# Substitutions in an antibody Fv against the exodeoxyribonuclease 7 small subunit

The Fv covers a mostly helical surface of the exodeoxyribonuclease 7 small subunit from Desulfitobacterium hafniense, where charged and amide side chains surround nonpolar ones, along with part of the N-terminal loop. All structures and outcomes here are computational predictions, untested by experiment.

Target: MNKELSFEEGIEHLERIVRELEQKEVPLEQALNLFRQGIELVQKCNNQLDYAEKQMQILLENPNGELEVRPADFPVEG

Starting Fv: VH: QVQLQESGPGLVKPSETLSLTCTVSGFSDSDASWHWVRQAPGKGLEWLGVIQSKGFPNYNTPFTSRLTISVDTSKNQFSLKLSSVTAADTAVYYCARERHGVISHWGQGTLVTVSS VL: EIVLTQSPDFQSVTPKEKVTITCRASQSISSHLHWYQQKPDQSPKLLIKHASKLESGIPSRFSGSGSGTDFTLTINSLEAEDAATYYCQQSYGITPTFGQGTKLEIK

In silico complex, binder last:
């Protein structure tokens, strides 16, 4: 049972990245590195939203309430 | 319980590279951030840098040209290399684990003396 | 860079008294402020997280308050074992900074 960053934790971390990028006098290489980190985190958060949307669609199409089981970690490449 | 332990030489000659390893035990899968912090004798805490489990480091600006932090998740280790050291780099070096901005787990610290 | 300024730098205090240490941030950091205790020859130890949340295992005589730029660590009824240096740390962004420290001694 491997757990990665929850959606809410991911959003909070992204907010920290944005706040760091908004600081004055951020060196260019640091800003690019932070931006890359932010893009990857956005990707992970978007994957989590896509999963939730698919579960809602399953519930709407299958009144029995069966949910698709994902084996792993959102959004994990490990 | 997560535990961190610093290891490496306690004495480094000026102009050489200080190299330390932090071994993490009790580690489980998580998106923790791994920090190096140092403290010169009688002085306050000085943050050096952080690395994510995926290997994206961020360094304190004065150290960007001399500092390298890396992670080896297969060995549950992350490391510090600080090049071109001087006496000003003499300090106790701590590795530390952070989640959500909070640094709750610290190594015991290792003194590194830079002496000519 | 977010600068944290602690006050006082040093304080000599009598046991059983209330001690207040302040930390002021150079910009608003909401409640992203944490407090640490460091005894001589030991690693820092987390006391308070997110301005006011007491860490598990820390005595209830410790409390924290504040938001924005002004933060306070309070030790209610000081014990001899509380002689240490106290640091605040911000986590508003990715790169943390520490206050300069406040050293408490027991009279």
């Amino acid at each position: 049972m491997n757990k990665e960053l929850s959606f809410e934790e991911g959003i909070e971390h992204l907010e920290r990245i944005v706040r760091e990028l908004e600081q004055k006098e951020v060196p260019l290489e640091q800003a690019l590195n932070l931006f890359r980190q932010g893009i990857e985190l956005v990707q992970k958060c978007n994957n989590q939203l896509d999963y939730a949307e698919k579960q809602m669609q399953i519930l709407l199409e299958n009144p029995n309430g069966e949910l698709e089981v994902r084996p792993a970690d959102f959004p994990v490449e490990g | 319980q997560v535990q961190l332990q610093e290891s490496g030489p306690g004495l480094v000659k000026p102009s050489e590279t200080l190299s330390l390893t932090c071994t993490v035990s009790g580690f489980s899968d998580s998106d923790a951030s791994w920090h190096w912090v140092r403290q010169a004798p009688g002085k306050g805490l000085e943050w050096l840098g952080v690395i994510q489990s995926k290997g994206f480091p961020n360094y304190n600006t004065p150290f960007t040209s001399r500092l390298t932090i890396s992670v080896d998740t297969s060995k549950n280790q992350f490391s510090l290399k600080l090049s071109s050291v001087t006496a000003a780099d003499t300090a106790v070096y701590y590795c530390a684990r952070e989640r959500h901005g909070v640094i709750s787990h610290w190594g015991q610290g290792t003194l590194v003396t830079v002496s000519s | 860079e977010i600068v944290l300024t602690q006050s006082p730098d040093f304080q000599s205090v009598t046991p059983k008294e209330k001690v207040t240490i302040t930390c002021r941030a150079s910009q608003s950091i909401s409640s992203h402020l944490h407090w640490y205790q460091q005894k001589p020859d030991q690693s820092p130890k987390l006391l308070i997280k997110h301005a006011s949340k007491l860490e598990s295992g820390i005595p209830s005589r410790f409390s924290g308050s504040g938001s924005g730029t002004d933060f306070t660590l309070t030790i209610n009824s000081l014990e001899a074992e509380d002689a240490a240096t106290y640091y605040c740390q911000q986590s508003y962004g990715i790169t943390p900074t520490f206050g300069q420290g406040t050293k408490l001694e027991i009279k």

Numbering is sequential along each chain, not by an antibody scheme. Binder residues are marked VH or VL, and unmarked three-letter residues belong to the target. Each step modifies the incumbent, the best design so far.

## 1. VH D31G, P57T and G101S

VH Asp31 rests against Leu5 and hydrogen-bonds to its backbone, the VH Pro57 backbone bonds to Asn33, and VH Gly101 grazes Arg16. Per the model, these substitutions probably impair recognition slightly, and the incumbent stays.

VH Ser101 hydrogen-bonds to Glu12 and Arg16, and VH Thr57 keeps the Asn33 bond. VH Gly31 scarcely reaches Leu5, a loss that may outweigh the gains.

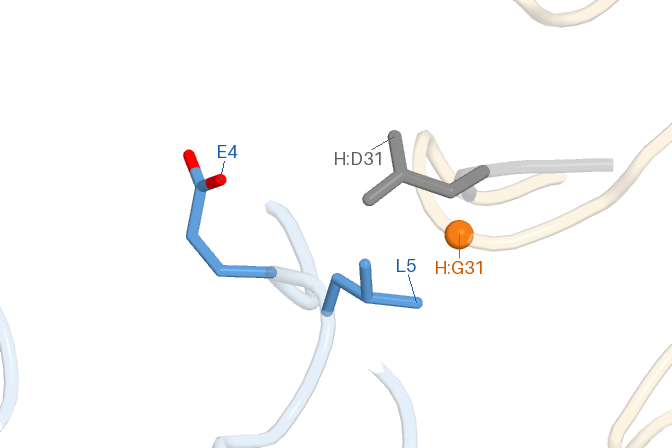
VH D31G near Glu4 and Leu5, with the old side chain gray, the new one orange and target residues blue. The close-ups each come from a single predicted structure, whose polar contacts are dashed; some don't hold up in repeat predictions, and the text doesn't count them.

## 2. VH G101W with VL Q27I and T95R

VH Gly101 and VL Gln27 lightly touch Arg16 and Gln23, respectively, while VL Thr95 hydrogen-bonds to Glu20 through both backbone and side chain. Versus the incumbent, this variant is predicted to be a far weaker binder and is discarded.

No reliable pose emerges. Losing the threonine hydroxyl or crowding the interface could be responsible, but no single substitution can be blamed.

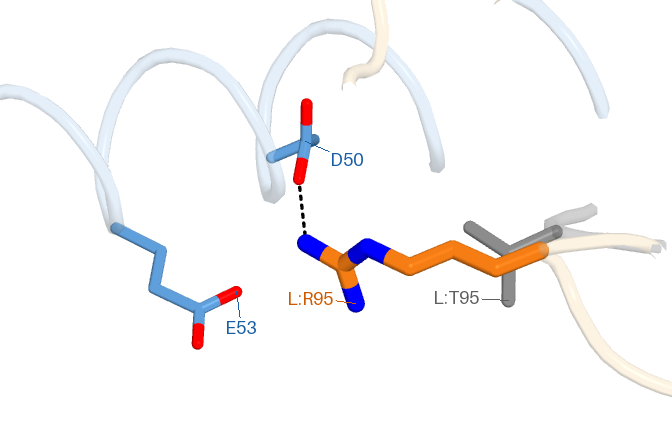
VL T95R with Asp50 and Glu53, the old binder superimposed on the new pose.

## 3. VL Y92F and G93I

In CDR-L3, VL Tyr92 lies against Arg19 and bonds to it through the backbone, while the VL Gly93 backbone bonds to Arg16. The predicted effect is a probable improvement, and both substitutions are kept.

VL Phe92 preserves the Arg19 contacts. VL Ile93 covers Arg19, Glu20 and Gln23, and VL Ser91 takes over the Arg16 bond. Packing against the carbon stems of these polar residues plausibly supplies the gain, although neither substitution is tested alone.

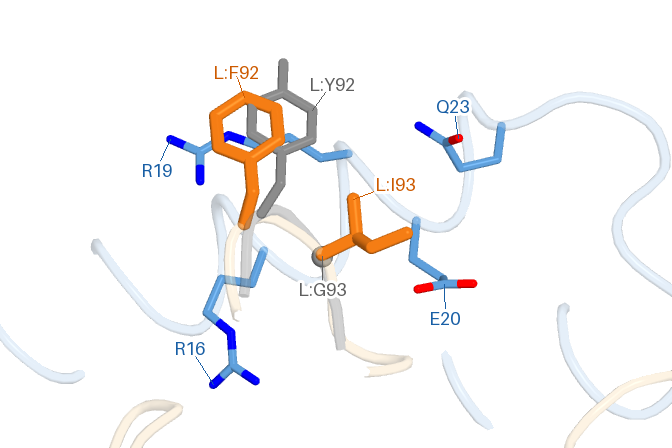
VL G93I and Y92F with Arg16, Arg19, Glu20 and Gln23.

## 4. VH Q52W, P57T and N58Y

In CDR-H2, VH Gln52 contacts Gln37, the VH Pro57 backbone bonds to Asn33, and VH Asn58 meets Leu34. Predicted affinity improves, making this variant the incumbent.

VH Trp52 spans His13 and Gln37, while VH Thr57 makes little contact. VH Tyr58 hydrogen-bonds to Glu20 and sits against Val26, Gln30 and Leu34. The aromatic rings together probably fill this surface more completely.

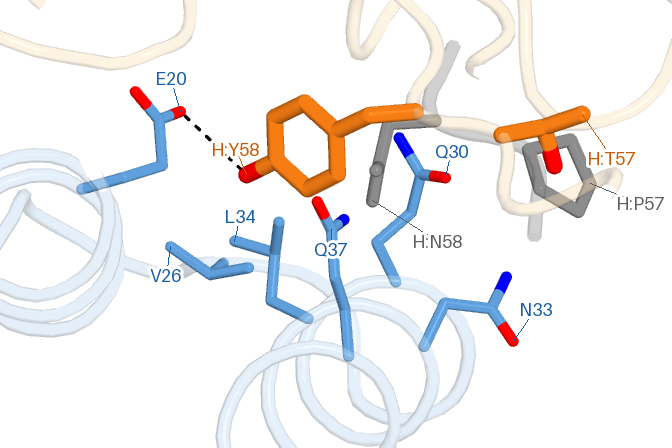
VH N58Y and P57T with Glu20, Val26, Gln30, Asn33, Leu34 and Gln37.

## 5. VH D31Y, W52F and K54F

VH Asp31 touches Leu5 near the like-charged Glu9, VH Trp52 contacts His13 and Gln37, and VH Lys54 forms a salt bridge with Glu40. With these swapped, the Fv is expected to bind much like the incumbent, which stays.

VH Tyr31 spreads over Glu4, Leu5, Glu9 and His13, and VH Phe54 meets Leu5 and Lys44. The salt bridge disappears and VH Phe52 loses Gln37, so gains and losses may cancel.

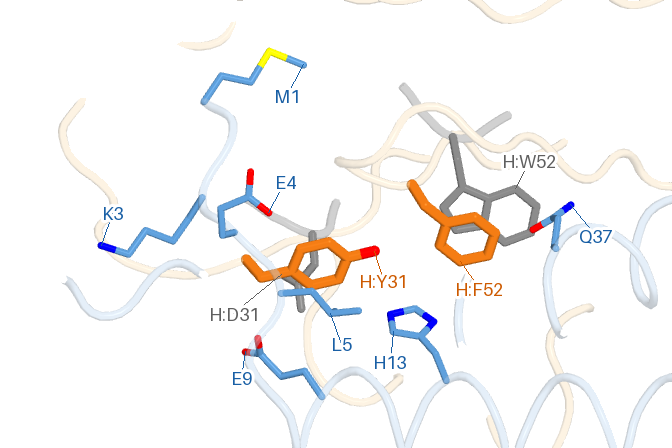
VH D31Y and W52F with Met1, Lys3, Glu4, Leu5, Glu9, His13 and Gln37.

## 6. VL I94V

VL Ile94 nestles against Arg16, Ile17 and Glu20, with a backbone bond to Glu20. The variant is predicted to bind slightly worse and is dropped.

VL Val94 keeps these contacts and adds Leu34, so its own contacts do not explain the decline. Elsewhere, VH Trp52 loses His13, which may contribute.

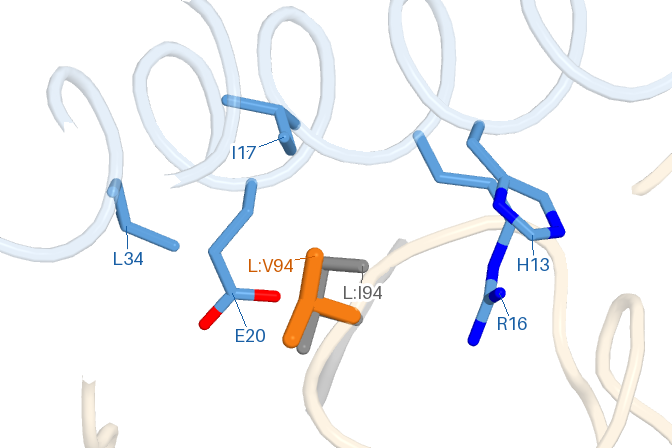
VL I94V with His13, Arg16, Ile17, Glu20 and Leu34.

## 7. VH H100Y

In CDR-H3, VH His100 touches and hydrogen-bonds to Glu9. Per the model, the substitution probably impairs recognition, so histidine stays.

VH Tyr100 contacts Leu5, Glu9 and His13 but lacks the Glu9 bond. The pose shifts, parting VH Trp52 from His13 and VH Phe56 from Glu40. The larger ring may fit only at the expense of other contacts.

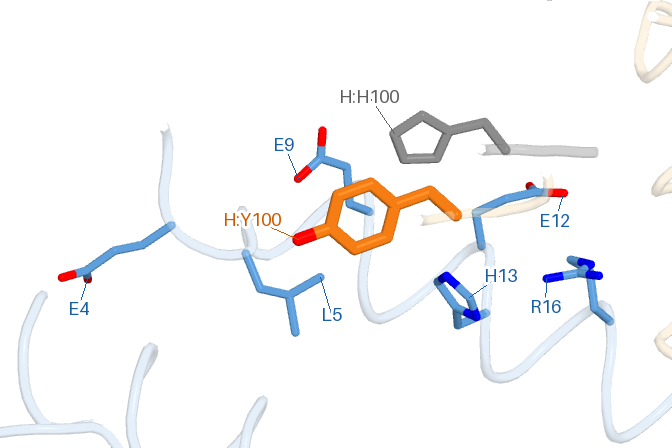
VH H100Y with Glu4, Leu5, Glu9, Glu12, His13 and Arg16.

## 8. VL S30R

VL Ser30, in CDR-L1, has no persistent target contact. Versus the incumbent, the variant is predicted to be a slightly stronger binder and is carried forward.

VL Arg30 lies near the like-charged Arg19, which does not explain the gain.

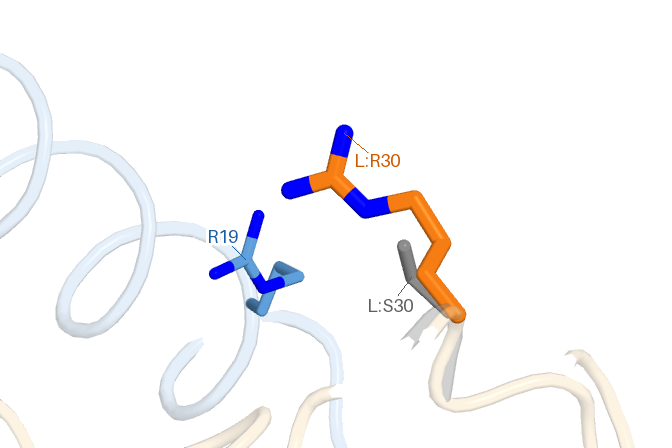
VL S30R with Arg19.

## 9. VH D31Y with VL H32R

VH Asp31 sits against Leu5 near Glu9, and VL His32 brushes Glu12 and Arg19. The prediction is a probable wash, and neither substitution is kept.

VH Tyr31 contacts Leu5 and hydrogen-bonds to Lys44, while VL Arg32 forms a salt bridge with Glu12. Such polar pairings may only repay the cost of displacing water.

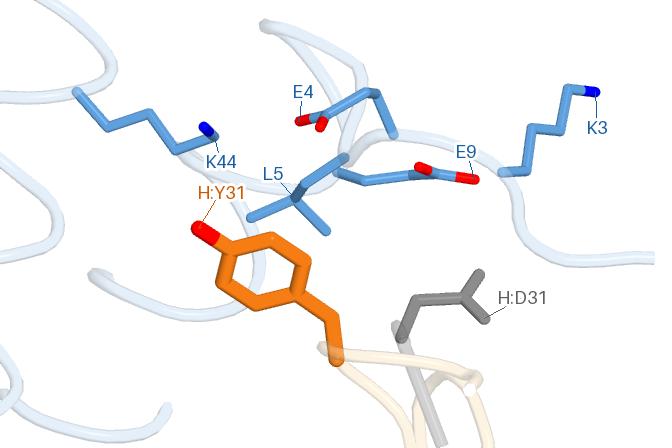
VH D31Y with Lys3, Glu4, Leu5, Glu9 and Lys44.

## 10. VH W52F and Y58N with VL F92Y

VH Trp52 contacts His13 and Gln37, VH Tyr58 engages Glu20, Gln30 and Leu34, and VL Phe92 lies on Arg19. Predicted affinity is compromised, and the incumbent stands.

VH Phe52 and VL Tyr92 keep their predecessors' contacts. VH Asn58 bonds to Gln30 but no longer reaches Glu20 or Leu34, making it the likeliest cause.

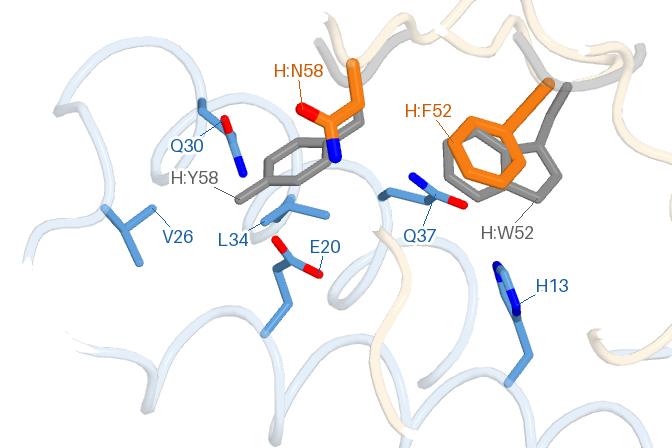
VH Y58N and W52F with His13, Glu20, Val26, Gln30, Leu34 and Gln37.

## 11. VH Y58V with VL H32K

VH Tyr58 links Glu20, Gln30 and Leu34, whereas VL His32 only skims Glu12 and Arg19. With both swapped, the Fv ends up a weaker binder in the model and is set aside.

Of those partners, VH Val58 retains only Leu34. A salt bridge from VL Lys32 to Glu12 apparently cannot make up for the missing ring and hydroxyl.

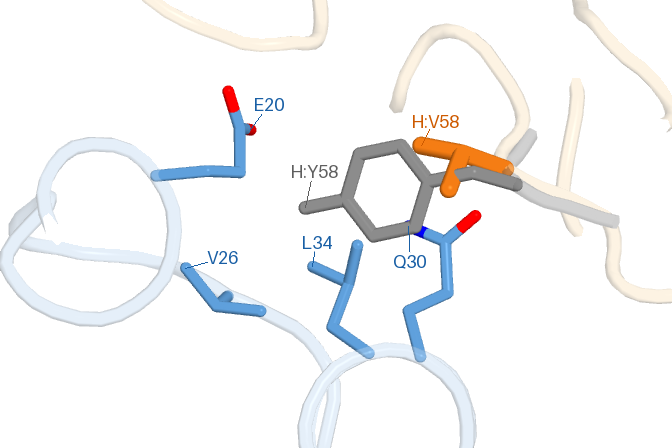
VH Y58V with Glu20, Val26, Gln30 and Leu34.

## 12. VH D31Y and K54F with VL I94V

VH Asp31 touches Leu5 near Glu9, VH Lys54 now lies near Lys44, and VL Ile94 contacts Arg16, Ile17 and Glu20. The variant is predicted to bind slightly better and becomes the incumbent.

VH Tyr31 covers Lys3, Glu4, Leu5 and His13, VH Phe54 grazes Asn2, and VL Val94 preserves the isoleucine's contacts. Removing like-charge pairings may help. However, each substitution appears earlier without benefit, so the small gain seems to depend on context.

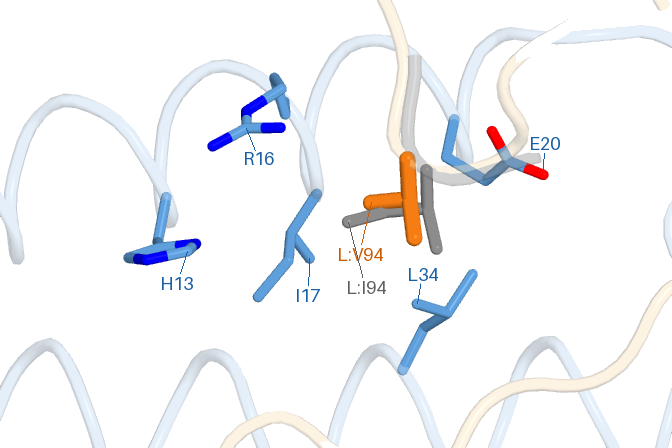
VL I94V with His13, Arg16, Ile17, Glu20 and Leu34.

## 13. VL F92Q

VL Phe92 holds Arg19 through packing and a backbone bond. Per the model, the substitution probably leaves recognition intact, and the incumbent is retained.

VL Gln92 makes both contacts, suggesting that an aromatic ring is unnecessary here.

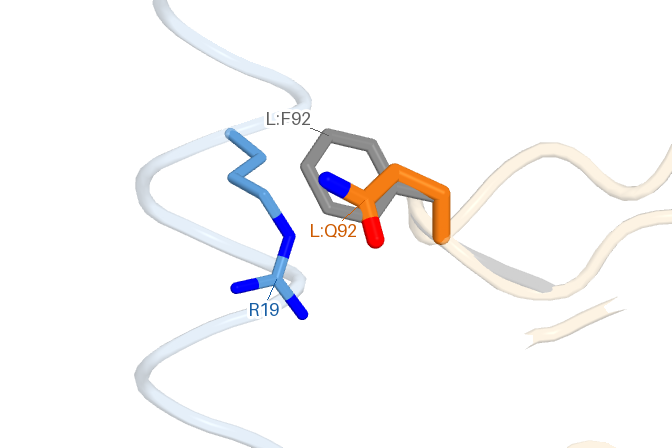
VL F92Q with Arg19.

## 14. VH W52L and Y58N with VL I93T

VH Trp52 contacts His13 and Ile17, VH Tyr58 engages Glu20, Gln30 and Leu34, and VL Ile93 covers Arg19, Glu20 and Gln23. Versus the incumbent, this variant is predicted to be about as good a binder and is not adopted.

VH Leu52 makes little contact, but VH Asn58 hydrogen-bonds to Asn33 and Gln37. VL Thr93 keeps the packing and adds a Glu20 bond, while VH Phe54 gains Leu5, Glu40 and Leu41. These additions may offset the lost rings.

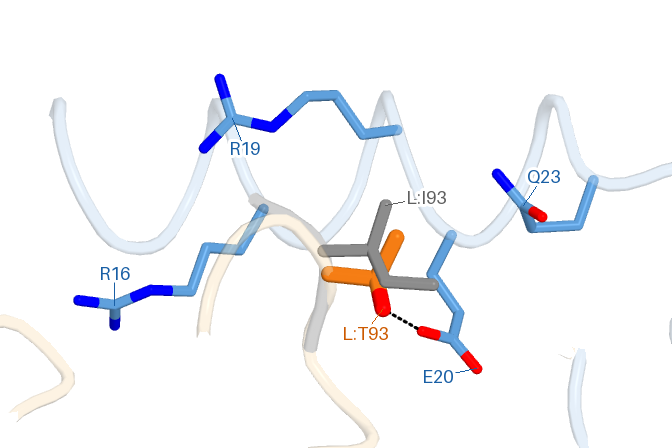
VL I93T with Arg16, Arg19, Glu20 and Gln23.

## 15. VH Y58S and R99H with VL Q27Y

VH Tyr58 engages Glu20, Gln30 and Leu34, VH Arg99 forms a salt bridge with Glu9, and VL Gln27 hydrogen-bonds to Gln23. The predicted effect is a probable impairment, so the incumbent remains.

VH Ser58 and VL Tyr27 hardly reach the target, and VH His99 replaces the salt bridge with a hydrogen bond. Any of these losses could contribute.

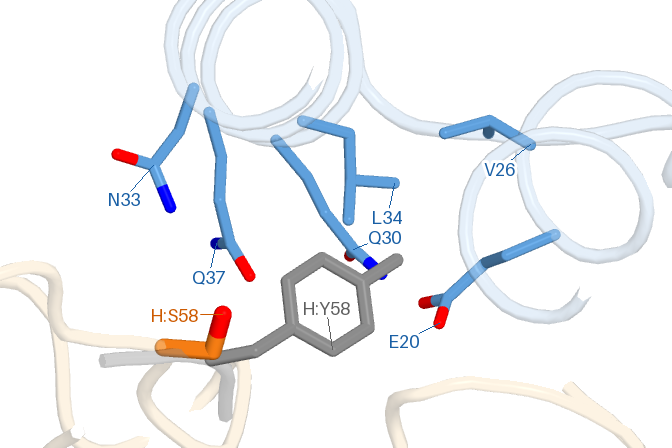
VH Y58S with Glu20, Val26, Gln30, Asn33, Leu34 and Gln37.

## Final design and target preferences

The best design comes from step 12 and is predicted to bind far better than the start, with a confidently modelled interface. It carries VH D31Y, Q52W, K54F, P57T and N58Y, and VL S30R, Y92F, G93I and I94V.

Final Fv: VH: QVQLQESGPGLVKPSETLSLTCTVSGFSDSYASWHWVRQAPGKGLEWLGVIWSFGFTYYNTPFTSRLTISVDTSKNQFSLKLSSVTAADTAVYYCARERHGVISHWGQGTLVTVSS VL: EIVLTQSPDFQSVTPKEKVTITCRASQSIRSHLHWYQQKPDQSPKLLIKHASKLESGIPSRFSGSGSGTDFTLTINSLEAEDAATYYCQQSFIVTPTFGQGTKLEIK

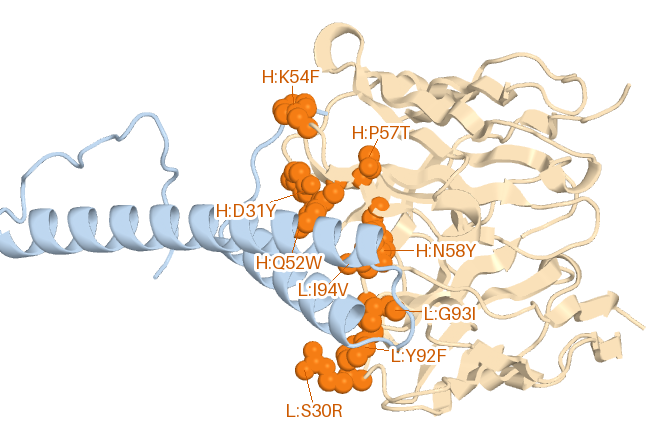
The final complex, with the target pale blue, the binder pale orange and side chains that differ from the start as orange spheres.

The predictions favor an interface organized around Glu20. In CDR-L3, this means isoleucine or possibly threonine at VL 93, isoleucine or valine at VL 94, and the hydrogen-bonding VL Thr95. VL 92 accepts either phenylalanine or glutamine.

Tyrosine is favored at VH 58, where it combines a Glu20 bond with packing on Gln30 and Leu34. An aromatic residue at VH 52 covers His13, while VH Glu98 and VH Arg99 complement the charges of Arg16 and Glu9. Contacts with the N-terminal loop vary between models and deserve less weight.

The predictions argue against shrinking VH Tyr58 without compensating contacts, placing tyrosine at VH 100, or introducing bulky residues at VH 101 and VL 95 together. Variants that add a salt bridge from VL 32 to Glu12 show no predicted advantage.